Engineer: How does a nanobody grip a patch of helix and loop where greasy side chains lie among charged and polar ones? The target is a GntR family DNA-binding transcriptional regulator from Micromonosporaceae.

Target sequence: MSTAQPSFRRIVNEITEKIKTGELAPGTKLPSTSQLAAMYEVSTGTVYRALSLLHDRDLIIGQPGRGTYVADPADK

Starting nanobody: QLQLVESGGGLVQAGGSMRLSCAASGTISDLIMGWHRQAPGKQRELVAKIVGGLTLYDDSVKGRFTISRDNTKNTVYLQMNSLKVEDTAVYYCAAFDYSRGRYPYWGQGTQVTVSS

The predicted pose of the binder on its target:
């Protein structure tokens, strides 16, 4: 895969875009940190930073013991 | 061992469409599935990957190709639209078991030829 974007920014931008377009619907469970790290070929630390930013933007929500989900505006 | 069998390749005119399928011999729901291609004289390159509902595409195919999967049929698809001559290649299905840190499983490939 060819890309000019830093891996962190690519993760944030692509997931943001998919949430905004509805490709990732509210309540959808995201792949695990390990799956995302393998998918984007980055460290789990890089994935954690990307997910933290998405969470700070209210785009995703963590459910302890269950994973990370696309935020549902009705649950805010 | 997981076996992958591609189908759907062939000859198509530029601007046309084609759909590739990859049948897996086992469960793919927890795997990163992908399509790669190798044009004559070039190295094999990633086309698309999918895990869960998340997809990634090489910039050269964004907007034209769509990867998808059906976990109940253990099958991965590549819908190719607006085909160009430069899309001519052997297309390979791949499965990555990241949990084992192992080499990907590869299919034998299917030829796609786009004529002008």
């Amino acid at each position: 895969m060819s890309t000019a974007q830093p891996s962190f920014r690519r993760i944030v931008n692509e997931i943001t875009e998919k949430i905004k377009t509805g490709e990732l619907a509210p309540g959808t469970k995201l792949p695990s940190t390990s799956q995302l790290a393998a998918m984007y070929e980055v460290s789990t630390g890089t994935v954690y930073r990307a997910l933290s930013l998405l969470h700070d933007r209210d785009l995703i929500i963590g459910q302890p013991g269950r994973g990370t989900y696309v935020a549902d505006p009705a649950d805010k | 061992q997981l076996q992958l069998v591609e189908s759907g390749g062939g000859l198509v005119q530029a601007g046309g469409s084609m759909r590739l399928s990859c049948a897996a011999s086992g469960t793919i729901s927890d795997l990163i599935m992908g399509w790669h291609r190798q044009a004559p004289g070039k190295q094999r390159e990633l086309v698309a990957k999918i895990v869960g509902g998340l997809t990634l595409y090489d910039d050269s195919v964004k907007g034209r190709f769509t990867i998808s999967r059906d976990n109940t049929k253990n099958t991965v698809y590549l819908q190719m639209n607006s085909l160009k001559v430069e899309d001519t290649a052997v297309y390979y299905c791949a499965a990555f078991d990241y949990s084992r840190g192992r080499y990907p499983y590869w299919g034998q490939g299917t030829q796609v030829t786009v004529s002008s």

Analyst: All structures and binding effects here are predictions, so experiments might show something different. Numbering runs sequentially along each chain, without an antibody scheme.

Engineer: What does G to L at position 52, in CDR2, do?

Analyst: The glycine has no lasting target contact. The variant is a better predicted binder and becomes the current lead. Leucine rests against target P31, probably burying nonpolar surface, and binder D30 gains a backbone hydrogen bond to target Q35.

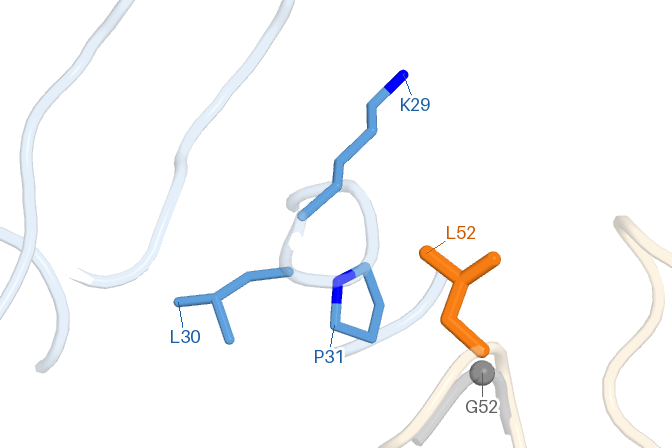
G to L at position 52, with the old residue gray, the new orange, and target K29, L30 and P31 blue. The close-ups each come from a single predicted structure, whose polar contacts are dashed; the text follows the consensus of the predictions, so the two can differ.

Engineer: And V to A at position 51 with D to T at position 58?

Analyst: In CDR2, V51 touches target P31, Q35 and M39, while D58 has no steady partner. Computed binding is about level, so the lead stays. Alanine loses Q35, threonine engages nothing, and binder L52 picks up target K29, perhaps compensating.

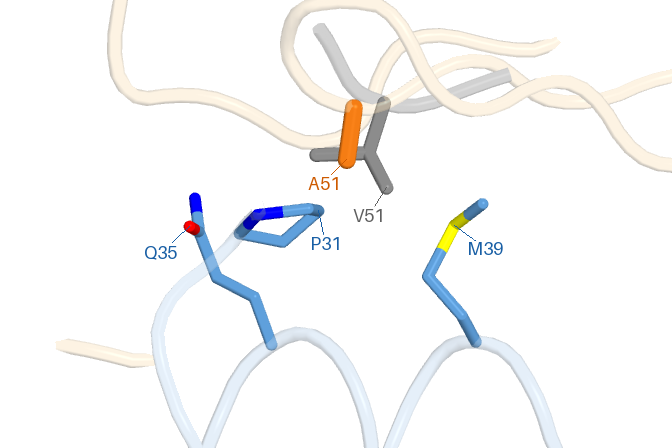
V to A at position 51, beside target P31, Q35 and M39.

Engineer: What about K to G at position 49 with L to E at position 54?

Analyst: Both are in CDR2. K49 lies against target M39, hydrogen-bonds to its backbone and forms a salt bridge with target E41. L54 nestles among target K18, P31, M39 and Y40. This variant ranks far lower and has no reliable pose. Losing the bridge and burying a charge could both contribute.

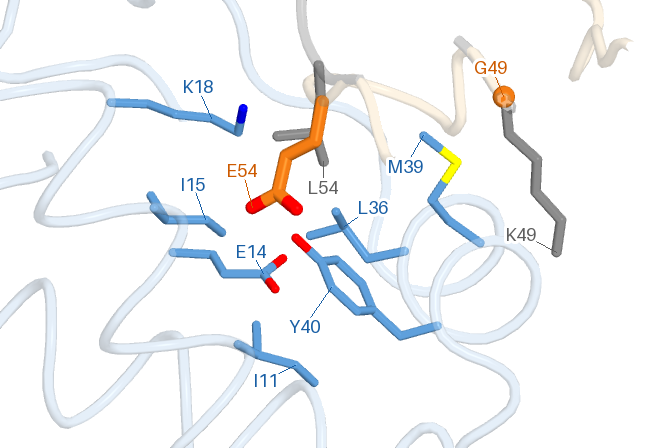
K to G at position 49 and L to E at position 54, overlaid on the earlier pose near target K18, M39 and Y40.

Engineer: And K to L at position 49 alone?

Analyst: This replaces the lysine linking target M39 and E41, and computed binding goes down. Leucine still touches M39 but makes neither polar bond, suggesting that those bonds matter.

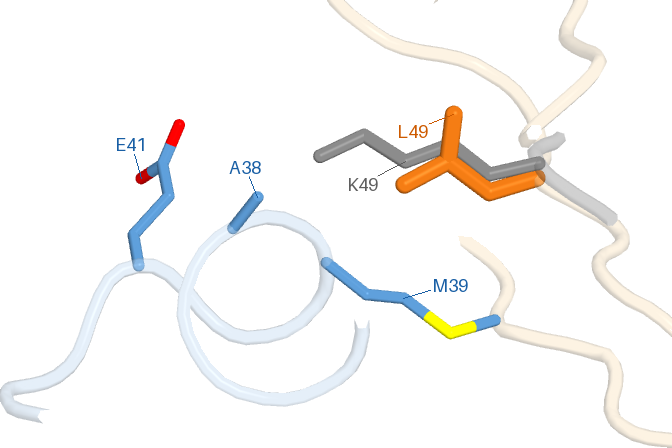
K to L at position 49, with target A38, M39 and E41.

Engineer: How about K to S at position 49 with L to A at position 54?

Analyst: The old residues both contact target M39, among other partners. The variant scores far below the lead and cannot be placed with confidence. These short side chains probably cannot reach the same partners, though their separate effects are unknown.

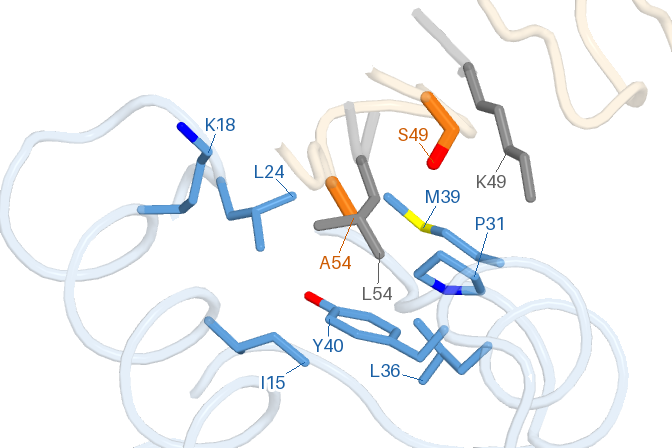
K to S at position 49 and L to A at position 54, near target P31, M39 and Y40.

Engineer: What of D to T at position 30 with L to D at position 52?

Analyst: D30, in CDR1, has the backbone bond to target Q35, and binder L52 covers target P31. The pair is inferior by the score. Both replacements only graze the target, and aspartate likely suits the proline ring poorly.

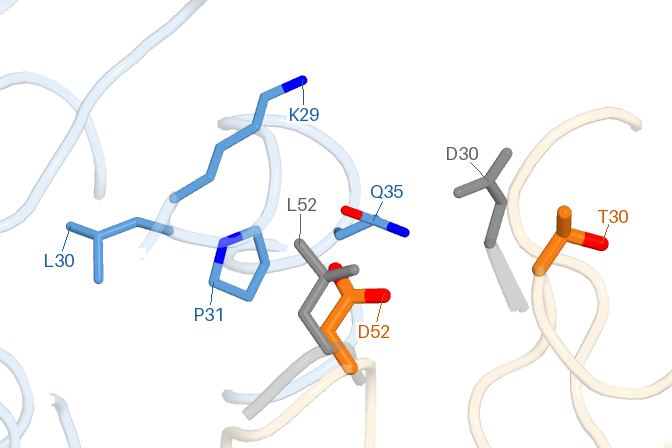
D to T at position 30 and L to D at position 52, near target P31 and Q35.

Engineer: And T to I at position 55?

Analyst: This CDR2 threonine hydrogen-bonds to target E23. The ranking is essentially unchanged, and the edit is not kept. Isoleucine makes a backbone hydrogen bond to target K18, so the hydroxyl seems dispensable.

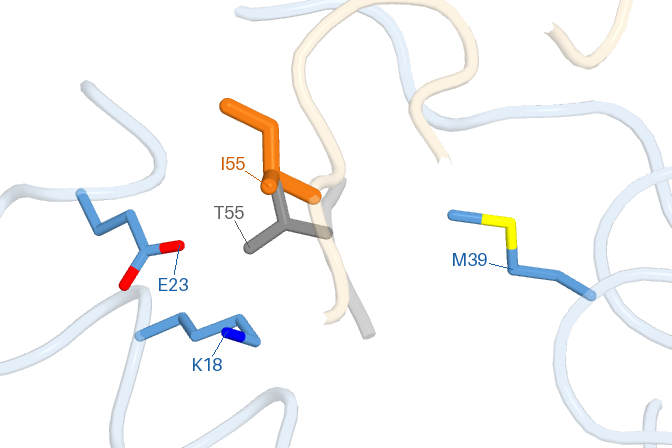
T to I at position 55, with target K18, E23 and M39.

Engineer: What happens with P to A at position 104?

Analyst: This CDR3 proline has no stable target contact. Computed binding goes up, making this the current lead. Alanine has none either, so contacts do not explain the gain.

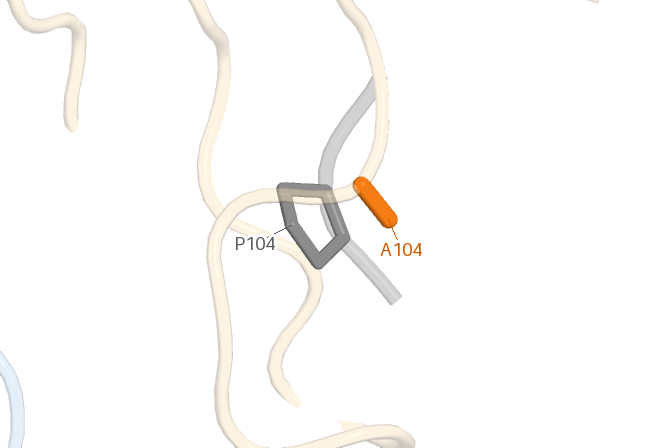
P to A at position 104, with no target residue near enough to draw.

Engineer: And L to W at position 52?

Analyst: Leucine sits on target P31. The variant is a poorer predicted binder, although tryptophan spreads across target K29, L30 and P31. Its rigid bulk may fit less comfortably despite the wider contact.

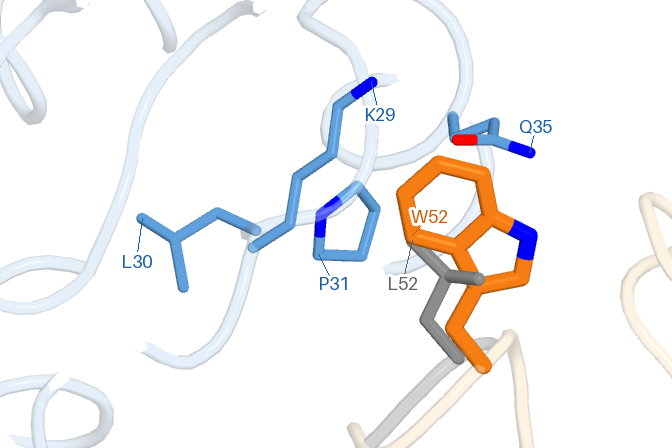
L to W at position 52, beside target K29, L30 and P31.

Engineer: What about L to G at position 52?

Analyst: With the leucine on target P31 replaced, the design ranks lower. Glycine holds no steady contact, which supports the value of covering that ring.

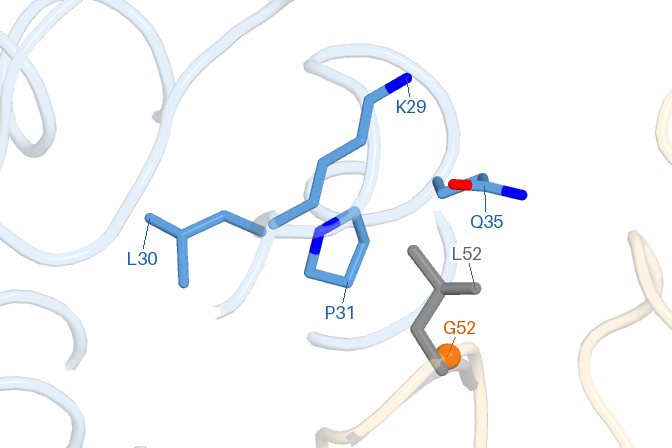
L to G at position 52, beside target K29, L30 and P31.

Engineer: How does V to Y at position 51 fare?

Analyst: Valine lies against target P31, Q35 and M39. Computed binding goes down sharply, and no trustworthy pose emerges. Tyrosine is probably too large for the space.

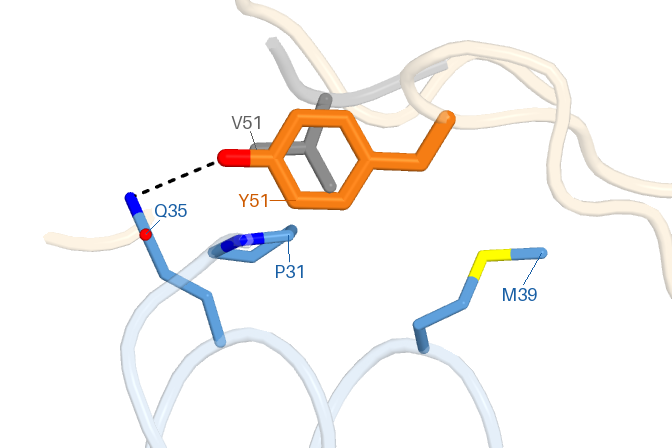
V to Y at position 51, with target P31, Q35 and M39.

Engineer: And D to E at position 30 with L to G at position 52?

Analyst: The old residues meet target Q35 and P31, respectively. This variant scores below the lead. Glutamate keeps the backbone bond, but glycine loses P31 and binder Y98 loses target A38. The glycine edit is unfavorable alone, so glutamate need not be responsible.

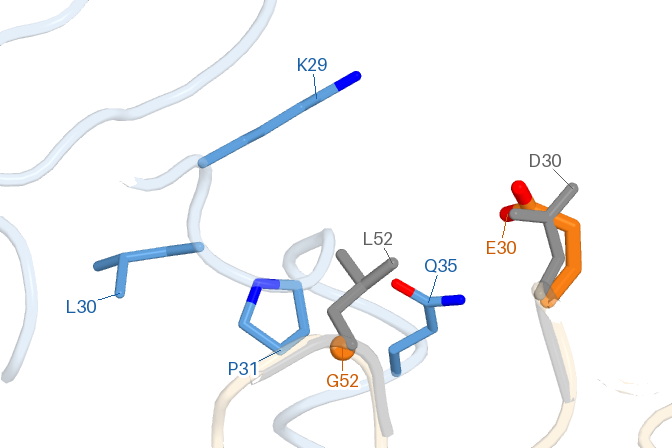
D to E at position 30 and L to G at position 52, near target P31 and Q35.

Engineer: What does D to F at position 30 do?

Analyst: Aspartate's contact is the backbone bond to target Q35. The variant is inferior by the score. Phenylalanine retains that bond, leaving the drop unexplained by contacts.

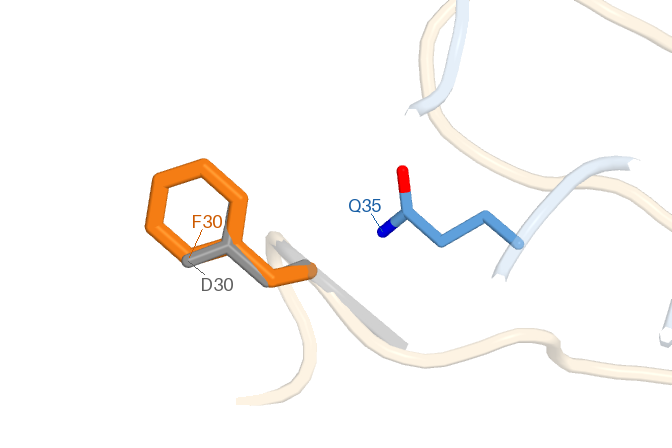
D to F at position 30, beside target Q35.

Engineer: And G to M at position 53 with T to Y at position 55?

Analyst: In CDR2, G53 brushes target E23 and L24, while T55 hydrogen-bonds to E23 and has a backbone bond to target K18. The pair ranks lower. Methionine reaches target T28, and tyrosine keeps only the K18 bond. Since isoleucine is tolerated at position 55, added bulk or lost glycine flexibility may matter more than the missing E23 bond.

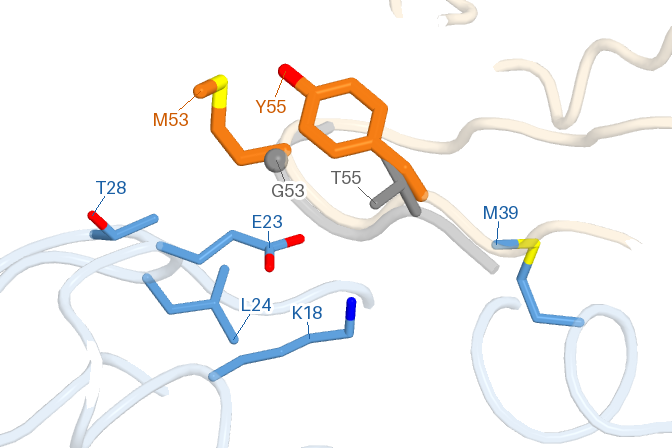
G to M at position 53 and T to Y at position 55, near target K18, E23 and T28.

Engineer: What about F to Y at position 96 with Y to F at position 103?

Analyst: In CDR3, F96 touches target A38, and Y103 has no regular partner. The variant scores above the current lead and replaces it. Y96 still touches A38 and F103 remains unengaged, so contacts offer no explanation, and neither edit can take sole credit.

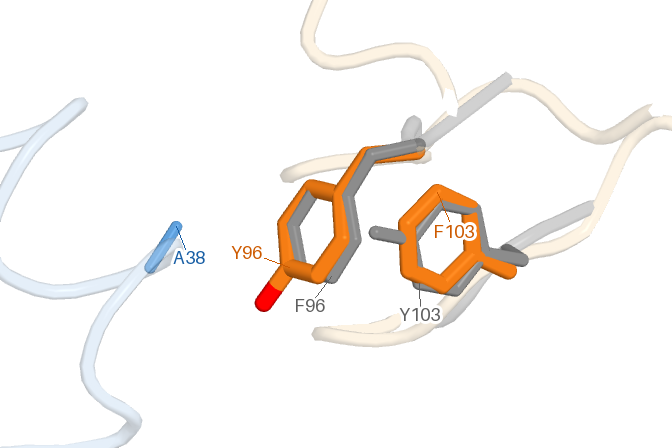
F to Y at position 96 and Y to F at position 103, with target A38.

Engineer: And L to N at position 54?

Analyst: Leucine sits among target K18, P31, M39 and Y40. The variant is a much poorer predicted binder. Asparagine still touches P31 and M39 and hydrogen-bonds to K18 and Y40, while binder T55 gains a hydrogen bond to K18. Those bonds apparently cannot repay the cost of burying a polar amide in place of leucine.

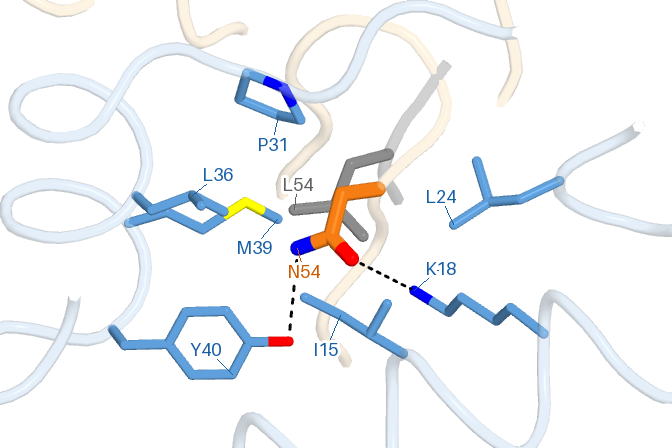
L to N at position 54, among target K18, P31, M39 and Y40.

Engineer: What does V to Y at position 51 do in the current lead?

Analyst: Valine still contacts target P31, Q35 and M39. The variant ranks far lower, again without a dependable pose. The CDR3 edits apparently do not relieve the likely crowding.

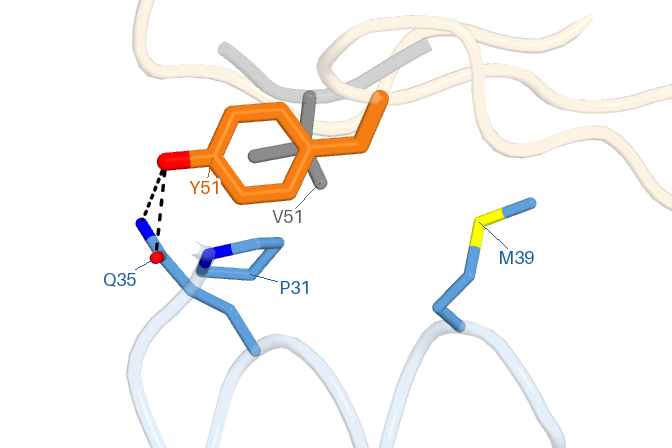
V to Y at position 51, near target P31, Q35 and M39.

Engineer: Which design is best overall?

Analyst: It carries G to L at position 52, P to A at position 104, F to Y at position 96 and Y to F at position 103. It scores far above the start, with moderate confidence in its predicted interface.

Final nanobody: QLQLVESGGGLVQAGGSMRLSCAASGTISDLIMGWHRQAPGKQRELVAKIVLGLTLYDDSVKGRFTISRDNTKNTVYLQMNSLKVEDTAVYYCAAYDYSRGRFAYWGQGTQVTVSS

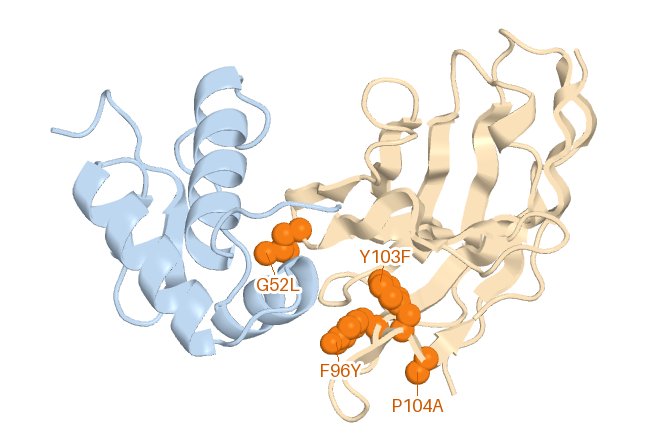
The final complex, with the target pale blue, the binder pale orange and side chains that differ from the start as orange spheres.

Engineer: So what does this target want from a binder?

Analyst: The predictions favor a nonpolar CDR2 surface over target P31, M39 and Y40: a small side chain at binder position 51 and leucines at 52 and 54. They also favor lysine at binder position 49, reaching target E41 and the M39 backbone. Binder I32, L56 and Y98 add contacts but are not varied. Binder Y96 with F103, A104, and aspartate over phenylalanine at position 30 are preferred for unclear reasons, while position 55 accepts threonine or isoleucine. The things to avoid in the binder are losing K49, a large ring at 51, glycine or tryptophan at 52 (and probably a negative charge), and a polar side chain at 54, even one that adds hydrogen bonds.